Engineer: The target is L-dopachrome isomerase from Alphaproteobacteria: MPYLTVYTNVEAEDMTRLSELAAELTAKVLHKPVSYVVTNFIYNEAMAFGGKAQNKGALVELKSIGLGDKDKFVAEITAFLSEKLQISNTQNIAIALTDAPAPYTACAGRTFG

The starting antibody Fv is: VH: QVQLVQSGAEVKKPGSSVKVSCKSSGGPIDKYFVSWVRQAPGQGLDWMGGIMHMLGVTAYAQKFQGRVTISADIFSNTAYMELNSLTSEDTAVYFCAREGSPAQPVSLAVWGQGTTVTVSS VL: QSALTQPPAVSGTPGQRVTISCSGSDSISGDILFNWYQQFPGTAPKLLIYSDNKRPSVVPDRFSGSKSGTSASLAISGLQSEDEAEYYCAAFDYLKEPFVFGGGTQLTVL

Modelled complex:
């Protein structure tokens, strides 16, 4: 189950649409049905990149039972956020990936393990 | 090891319904995507639909939409496929198949033995 | 996915390398993964190749898969009489979630 969160200090016109597009990208790259993907986009003005709050950026967290081609996911989510959030300096797009064990991943009140 | 055991062969009349069962042993049926695939005599594999019960996900192939109902029962650890309004064109072997792991959800790694359904007038 | 096209039959002799093609229609994205299934008469299909080119541990390494664009290929090296079977490619649309099988290819070992 891929759980994706994107925190950004860039205010986008349609965060709901971005969350849907990110779910599609995650499904395609991780090769999981889009119905398995949970995405969350969070605007937060109180973010600093390179120690500077005026720098626009994003913090990405992906937790998934299996990460697939993690390098491809990193490249594609970075390109997606750079384009959609107008973040030209991709050093300000930070990504944390977690390969989560099935017994520690849950939905509908139950674990997958 | 995980095994899928299907209900026995059925002979049906046109216009009736059939409900095929797929019992899982060695693992829970409801935590995995379970597909139903049929094969008419001398023909290829034809995906009918599937269920991921834990997530409340059910999907149907367009050609079977409205005639097929796929369900699961966690207490009996069994998946079901019910096909209504049978015609002779529904004569086939019906397979259930399950994904191998949550990491590779669409790879049908575990297959039932098949259930022959014959629709004759 | 609209359709996956396979040749209806291929043949080879023991020891040869044969390939089975699977062509996706123009609606197929290059991001789609292909699976391959082997089926002997009167039995259920078996997963042979998943994620384009990966093998379950029980499948001999003389079976290999590859992908180029929207097309996939199954290669069988060191062909054996036991490889005579029906072979299906399959793909899944991760966005619309329909599962699609190719029409199947009968492999004959002469």

Where do they meet?

Analyst: The light chain meets the target from Glu24 to Ser35, and at Lys72. The heavy chain covers Met1, Lys32, Pro33, Ser35, Tyr36, Ile65 and the tail from Cys107 onward. Antibody residues are always marked heavy or light, all others are the target's, and numbering is sequential along each chain. Every structure and outcome here comes from computation, not experiment.

Engineer: With the start as template, evaluate heavy methionine 52 to aspartate, light serine 29 to methionine and light glutamate 97 to arginine: better, worse or equivalent? Heavy Met52 touches Tyr36, light Ser29 has no stable contact, and light Glu97 touches Pro33 and hydrogen-bonds to Val34 and Ser35.

Analyst: A worse binder is predicted. The complex cannot be placed reliably, so contacts offer no explanation. A charge beside Tyr36 or the charge reversal at light 97 might be responsible.

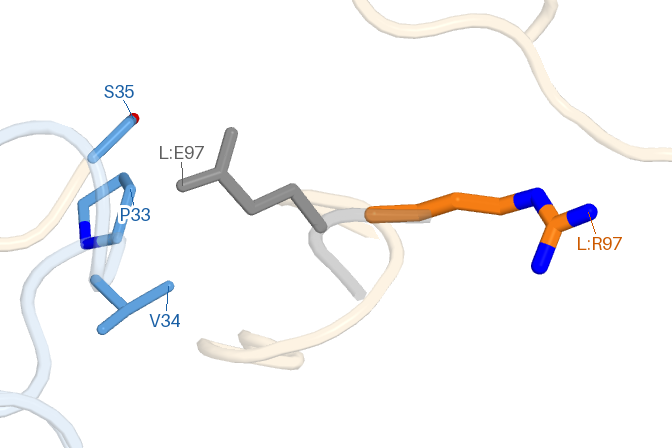
Light glutamate 97 to arginine, with the old side chain gray, the new one orange, and target Pro33, Val34 and Ser35 blue. Each close-up shows one of several predicted models, with close polar atoms joined by dashes; the description keeps to bonds found in a majority of the models.

Engineer: Heavy Met54 lies against Cys107, Arg110 and Phe112, and heavy Leu55 against Met1, Tyr36 and Cys107. With heavy methionine 54 to glutamate and heavy leucine 55 to serine, would binding get stronger?

Analyst: No, it is expected to weaken. The glutamate keeps Cys107 and Phe112 but forms no salt bridge with Arg110, and the serine loses all three partners. This largely nonpolar patch probably needs hydrophobic cover.

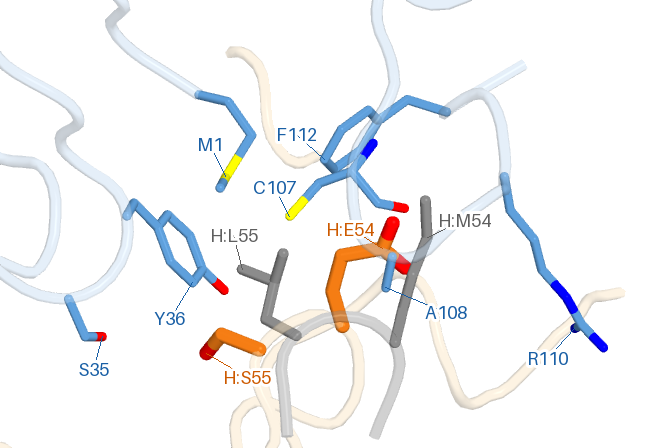
Heavy methionine 54 to glutamate and leucine 55 to serine, near Met1, Tyr36, Cys107, Arg110 and Phe112.

Engineer: After heavy serine 107 to phenylalanine and light isoleucine 32 to valine, does binding go down? Neither original residue steadily touches the target.

Analyst: No, predicted binding stays level. Neither replacement engages the target either, which likely explains it.

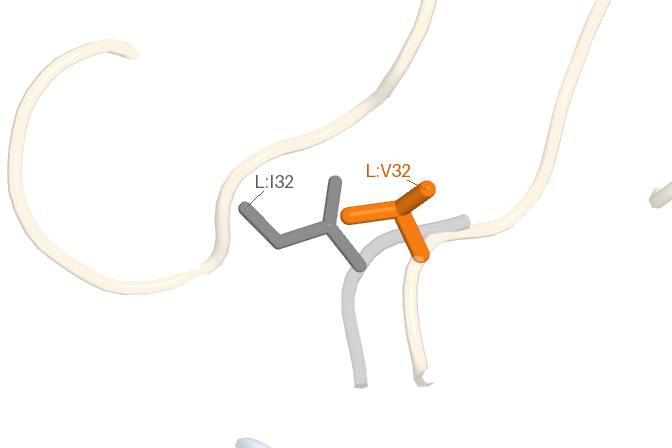
Light isoleucine 32 to valine, with no target residue close enough to draw.

Engineer: Predict how affinity shifts with heavy leucine 55 to proline and light leucine 95 to phenylalanine. The first leucine touches Met1, Tyr36 and Cys107, the second Glu24.

Analyst: Downward; computed affinity drops. The phenylalanine still meets only Glu24, while the proline loses Tyr36. Proline may be too short or rigid here, though its effect is not isolated.

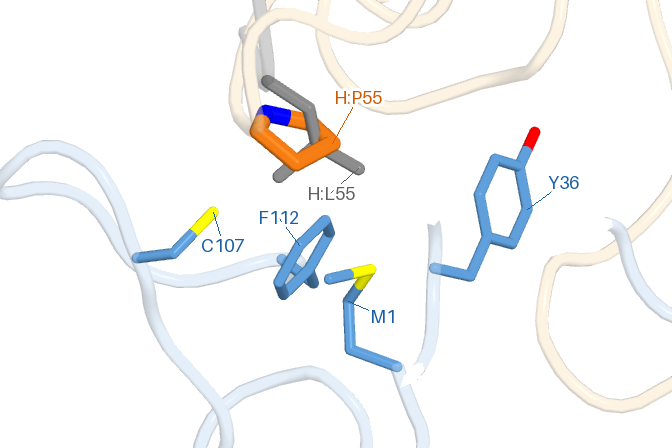
Heavy leucine 55 to proline, near Met1, Tyr36, Cys107 and Phe112.

Engineer: Identify the impact of heavy valine 57 to isoleucine with light isoleucine 32 to valine. Only heavy Val57 has a partner, Ser35.

Analyst: Modelled binding strength is unaffected. Heavy Ile57 trades Ser35 for Tyr36, apparently an even exchange, and light Val32 stays out of contact.

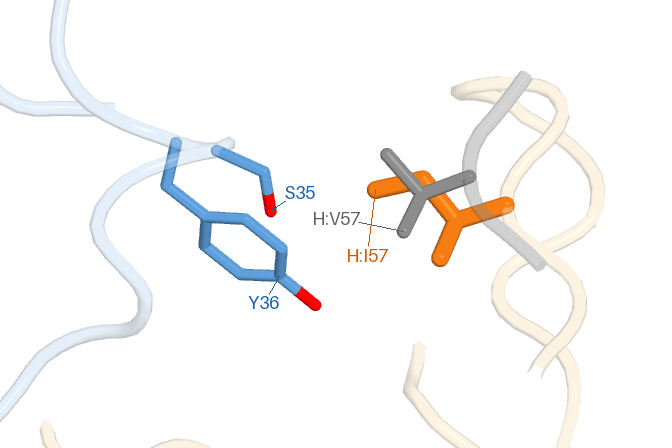
Heavy valine 57 to isoleucine, beside Ser35 and Tyr36.

Engineer: Evaluate heavy phenylalanine 33 to leucine, light aspartate 31 to glutamine and light glutamate 97 to methionine. The phenylalanine grazes Tyr36, the aspartate forms salt bridges with Lys28 and Lys72, and the glutamate bonds to Val34 and Ser35.

Analyst: The predicted binder is equivalent. The leucine still grazes Tyr36, the glutamine loses both bridges, and the methionine keeps only Pro33. A new backbone hydrogen bond from heavy Val106 to His31 may compensate, or those polar contacts may gain little over bonding to water.

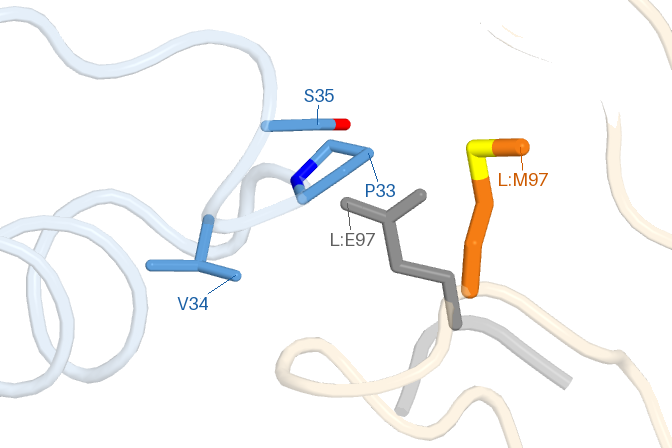
Light glutamate 97 to methionine, beside Pro33, Val34 and Ser35.

Engineer: Would light glutamate 97 to aspartate with light proline 98 to valine strengthen binding? The glutamate holds Pro33 through Ser35, while the proline has no lasting contact.

Analyst: No, it is expected to stay about the same. The shorter aspartate loses the bonds to the target backbone but keeps Pro33 and a hydrogen bond to Ser35, which seems sufficient. The valine finds no partner.

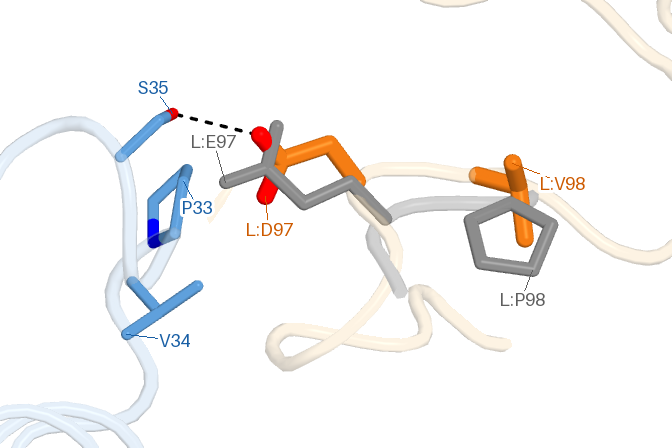
Light glutamate 97 to aspartate and proline 98 to valine, with Pro33, Val34 and Ser35.

Engineer: Does binding fall when heavy valine 57 to isoleucine joins light glutamate 97 to aspartate? Both original residues touch Ser35.

Analyst: No, it holds level in the prediction. The isoleucine reaches Ser35 and Tyr36, and the aspartate behaves as before. Both positions appear to tolerate conservative mutations.

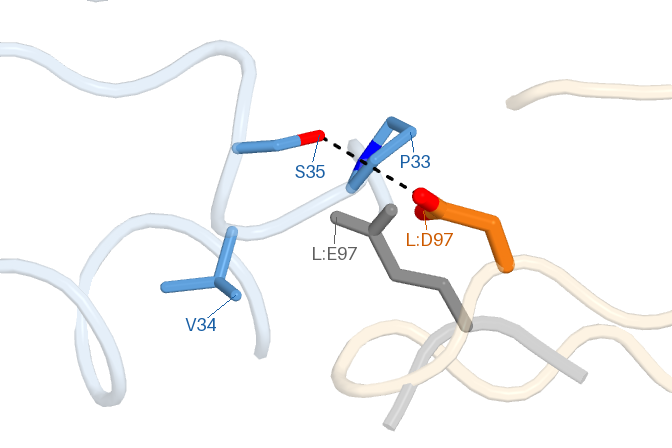
Light glutamate 97 to aspartate, beside Pro33, Val34 and Ser35.

Engineer: Predict the direction for heavy methionine 54 to serine with light leucine 95 to isoleucine. The methionine covers Cys107, Arg110 and Phe112, and the leucine Glu24.

Analyst: Neither direction; computed affinity is about unchanged. The serine retains only Phe112, while the isoleucine adds Lys28 and Val34, so loss and gain may cancel.

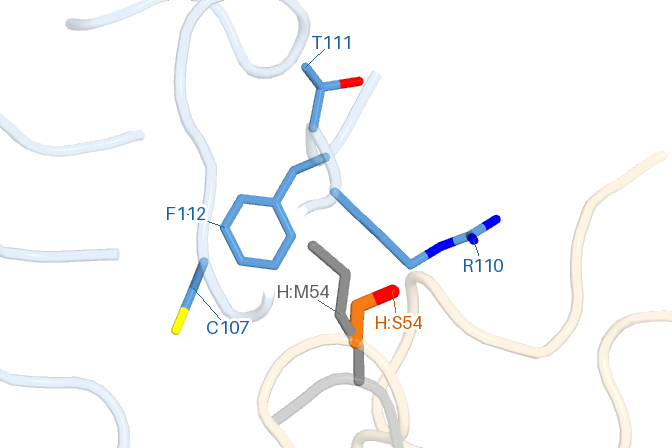
Heavy methionine 54 to serine, near Cys107, Arg110 and Phe112.

Engineer: Identify the impact of heavy glutamate 99 to alanine, heavy alanine 103 to proline and light aspartate 31 to glutamate. In that order, the originals brush Tyr36, rest on Ile65, and pair with Lys28 and Lys72.

Analyst: Predicted binding strength decreases. Heavy Ala99 is out of contact, and heavy Pro103 only skims Lys32 and Ile65. Light Glu31 keeps the Lys72 bridge and gains a backbone bond to His31, but loses the Lys28 bridge and approaches Glu76. Looser packing and charge repulsion could both contribute.

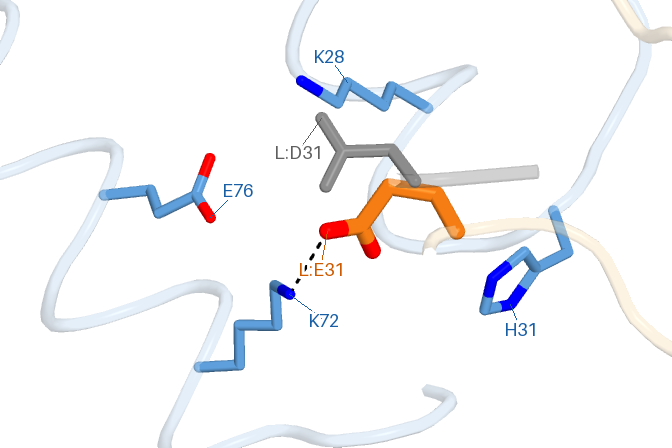
Light aspartate 31 to glutamate, among Lys28, His31, Lys72 and Glu76.

Engineer: Evaluate heavy aspartate 30 to tyrosine with heavy methionine 54 to phenylalanine. The aspartate forms a salt bridge with Arg110, which the methionine also touches.

Analyst: It is modelled as a worse binder, so the start remains the template. The tyrosine lies against Arg110 and hydrogen-bonds to it, and the phenylalanine adds Ala108, but heavy Lys31 loses its bond to Thr111. Extra bulk probably cannot replace the charge pair.

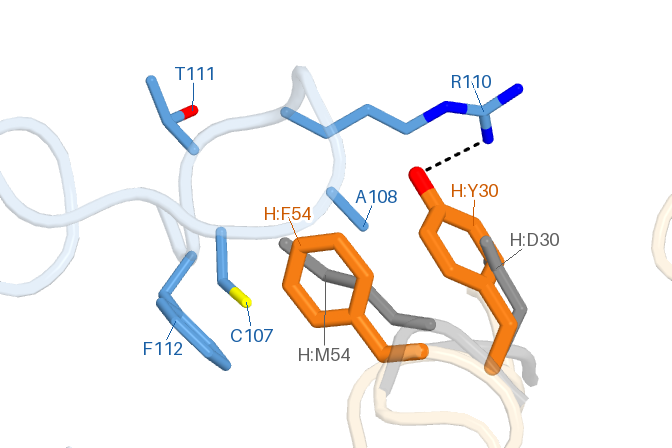
Heavy aspartate 30 to tyrosine and methionine 54 to phenylalanine, near Cys107, Ala108, Arg110 and Phe112.

Engineer: If the binder carried heavy proline 28 to serine, heavy proline 102 to leucine and heavy serine 107 to lysine, would binding strengthen? Only heavy Pro102 makes contact, touching Ile65 and bonding through its backbone to Lys32.

Analyst: Yes, it is predicted to get far stronger, and this design becomes the template. Heavy Leu102 keeps both contacts and also reaches Phe112, while heavy Glu99 gains a hydrogen bond to Tyr36. A hydrophobic side chain spanning Ile65 and Phe112 is a plausible cause, but the other two mutations could contribute without touching the target.

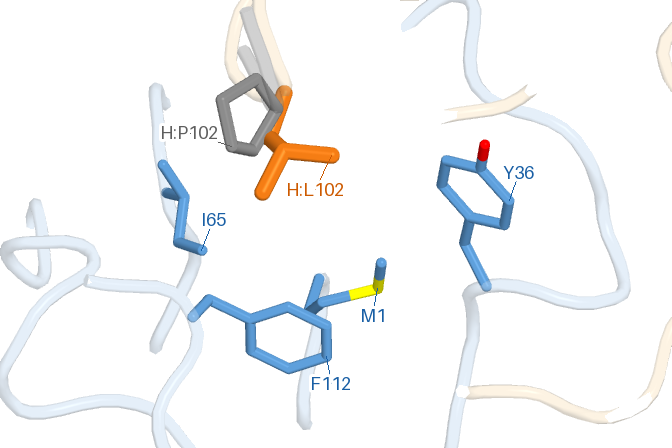
Heavy proline 102 to leucine, among Met1, Tyr36, Ile65 and Phe112.

Engineer: On that template, does binding go down after heavy isoleucine 29 to valine and light proline 98 to valine? Neither original has a steady target partner.

Analyst: No, computed binding goes up, and both mutations join the template. Neither valine contacts the target. Elsewhere, backbone hydrogen bonds form from heavy Ala103 to Lys32 and from light Asp31 to His31, while the Lys28 salt bridge is lost. The loops may settle differently, but the contacts give no clear cause.

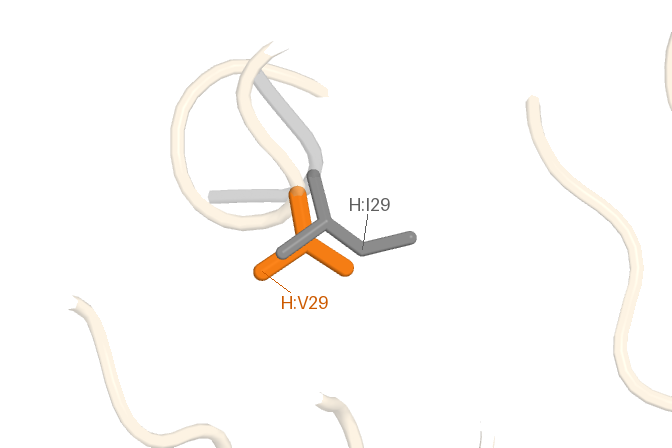
Heavy isoleucine 29 to valine, with no target residue close enough to draw.

Engineer: Predict the shift for heavy phenylalanine 33 to methionine with light phenylalanine 99 to tryptophan. The first hardly reaches Tyr36, and the second has no stable contact.

Analyst: Upward; affinity is expected to rise, and the template takes both. The methionine settles against Pro33, heavy Glu99 packs against Tyr36, and light Tyr94 hydrogen-bonds to His31. A flexible side chain may fit beside Pro33 better than a ring, though the tryptophan, still off the target, could help indirectly.

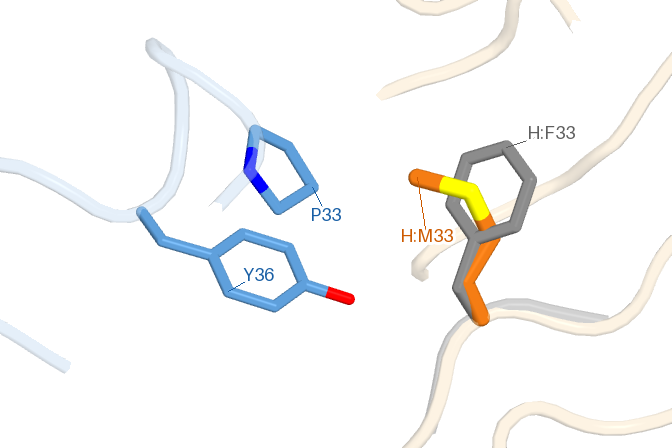
Heavy phenylalanine 33 to methionine, beside Pro33 and Tyr36.

Engineer: Identify the impact of heavy leucine 55 to tyrosine with heavy proline 105 to methionine. The leucine covers Met1, Tyr36 and Cys107, and the proline Lys32, Pro33 and Tyr36.

Analyst: Modelled binding strength decreases, so the template stands. The tyrosine adds Ser35 and Phe112, but heavy Met105 touches only His31, and heavy Met33 loses Pro33. Losing the proline's compact fit may outweigh the gains, or the tyrosine may crowd the site.

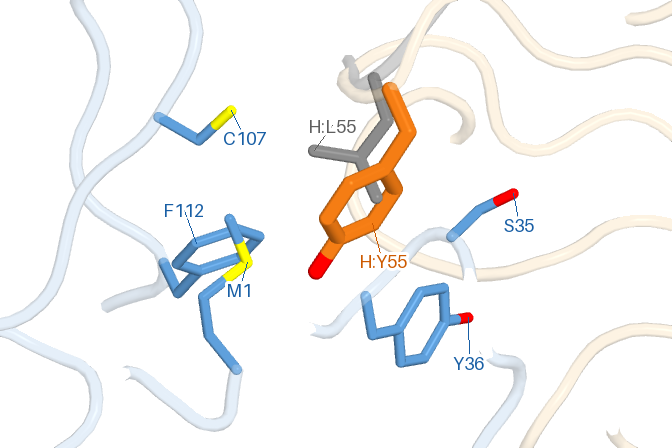
Heavy leucine 55 to tyrosine, among Met1, Ser35, Tyr36, Cys107 and Phe112.

Engineer: Which design is best overall?

Analyst: The one carrying heavy Ser28, Val29, Met33, Leu102 and Lys107 with light Val98 and Trp99. It has a confidently modelled interface and is predicted to bind far better than the start: VH: QVQLVQSGAEVKKPGSSVKVSCKSSGGSVDKYMVSWVRQAPGQGLDWMGGIMHMLGVTAYAQKFQGRVTISADIFSNTAYMELNSLTSEDTAVYFCAREGSLAQPVKLAVWGQGTTVTVSS VL: QSALTQPPAVSGTPGQRVTISCSGSDSISGDILFNWYQQFPGTAPKLLIYSDNKRPSVVPDRFSGSKSGTSASLAISGLQSEDEAEYYCAAFDYLKEVWVFGGGTQLTVL

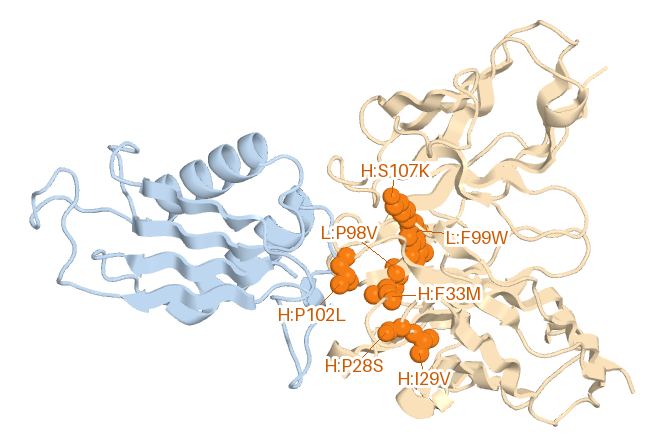
The final complex, with the target pale blue, the binder pale orange and mutated side chains as orange spheres.

Engineer: What does this target want from a binder?

Analyst: The predictions favor medium-sized hydrophobic side chains at the center: heavy Leu102 across Ile65 and Phe112, heavy Leu55 over Met1, Tyr36 and Cys107, heavy Met52 on Tyr36, and heavy Met33 and heavy Pro105 against Pro33. Around them, the best design keeps acidic heavy Asp30 paired with Arg110, and hydrogen bonds from heavy Glu99 to Tyr36 and light Tyr94 to His31 and Val34. Heavy 57 accepts valine or isoleucine, and light 97 glutamate, aspartate or methionine.

They disfavor designs that replace heavy Leu55, heavy Asp30 or heavy Pro105, put proline at heavy 103, or combine aspartate at heavy 52 with arginine at light 97. Larger aromatics at heavy 54 or 55 add contacts, yet their designs fare worse. Because every design combines mutations, these preferences for single positions remain inferences.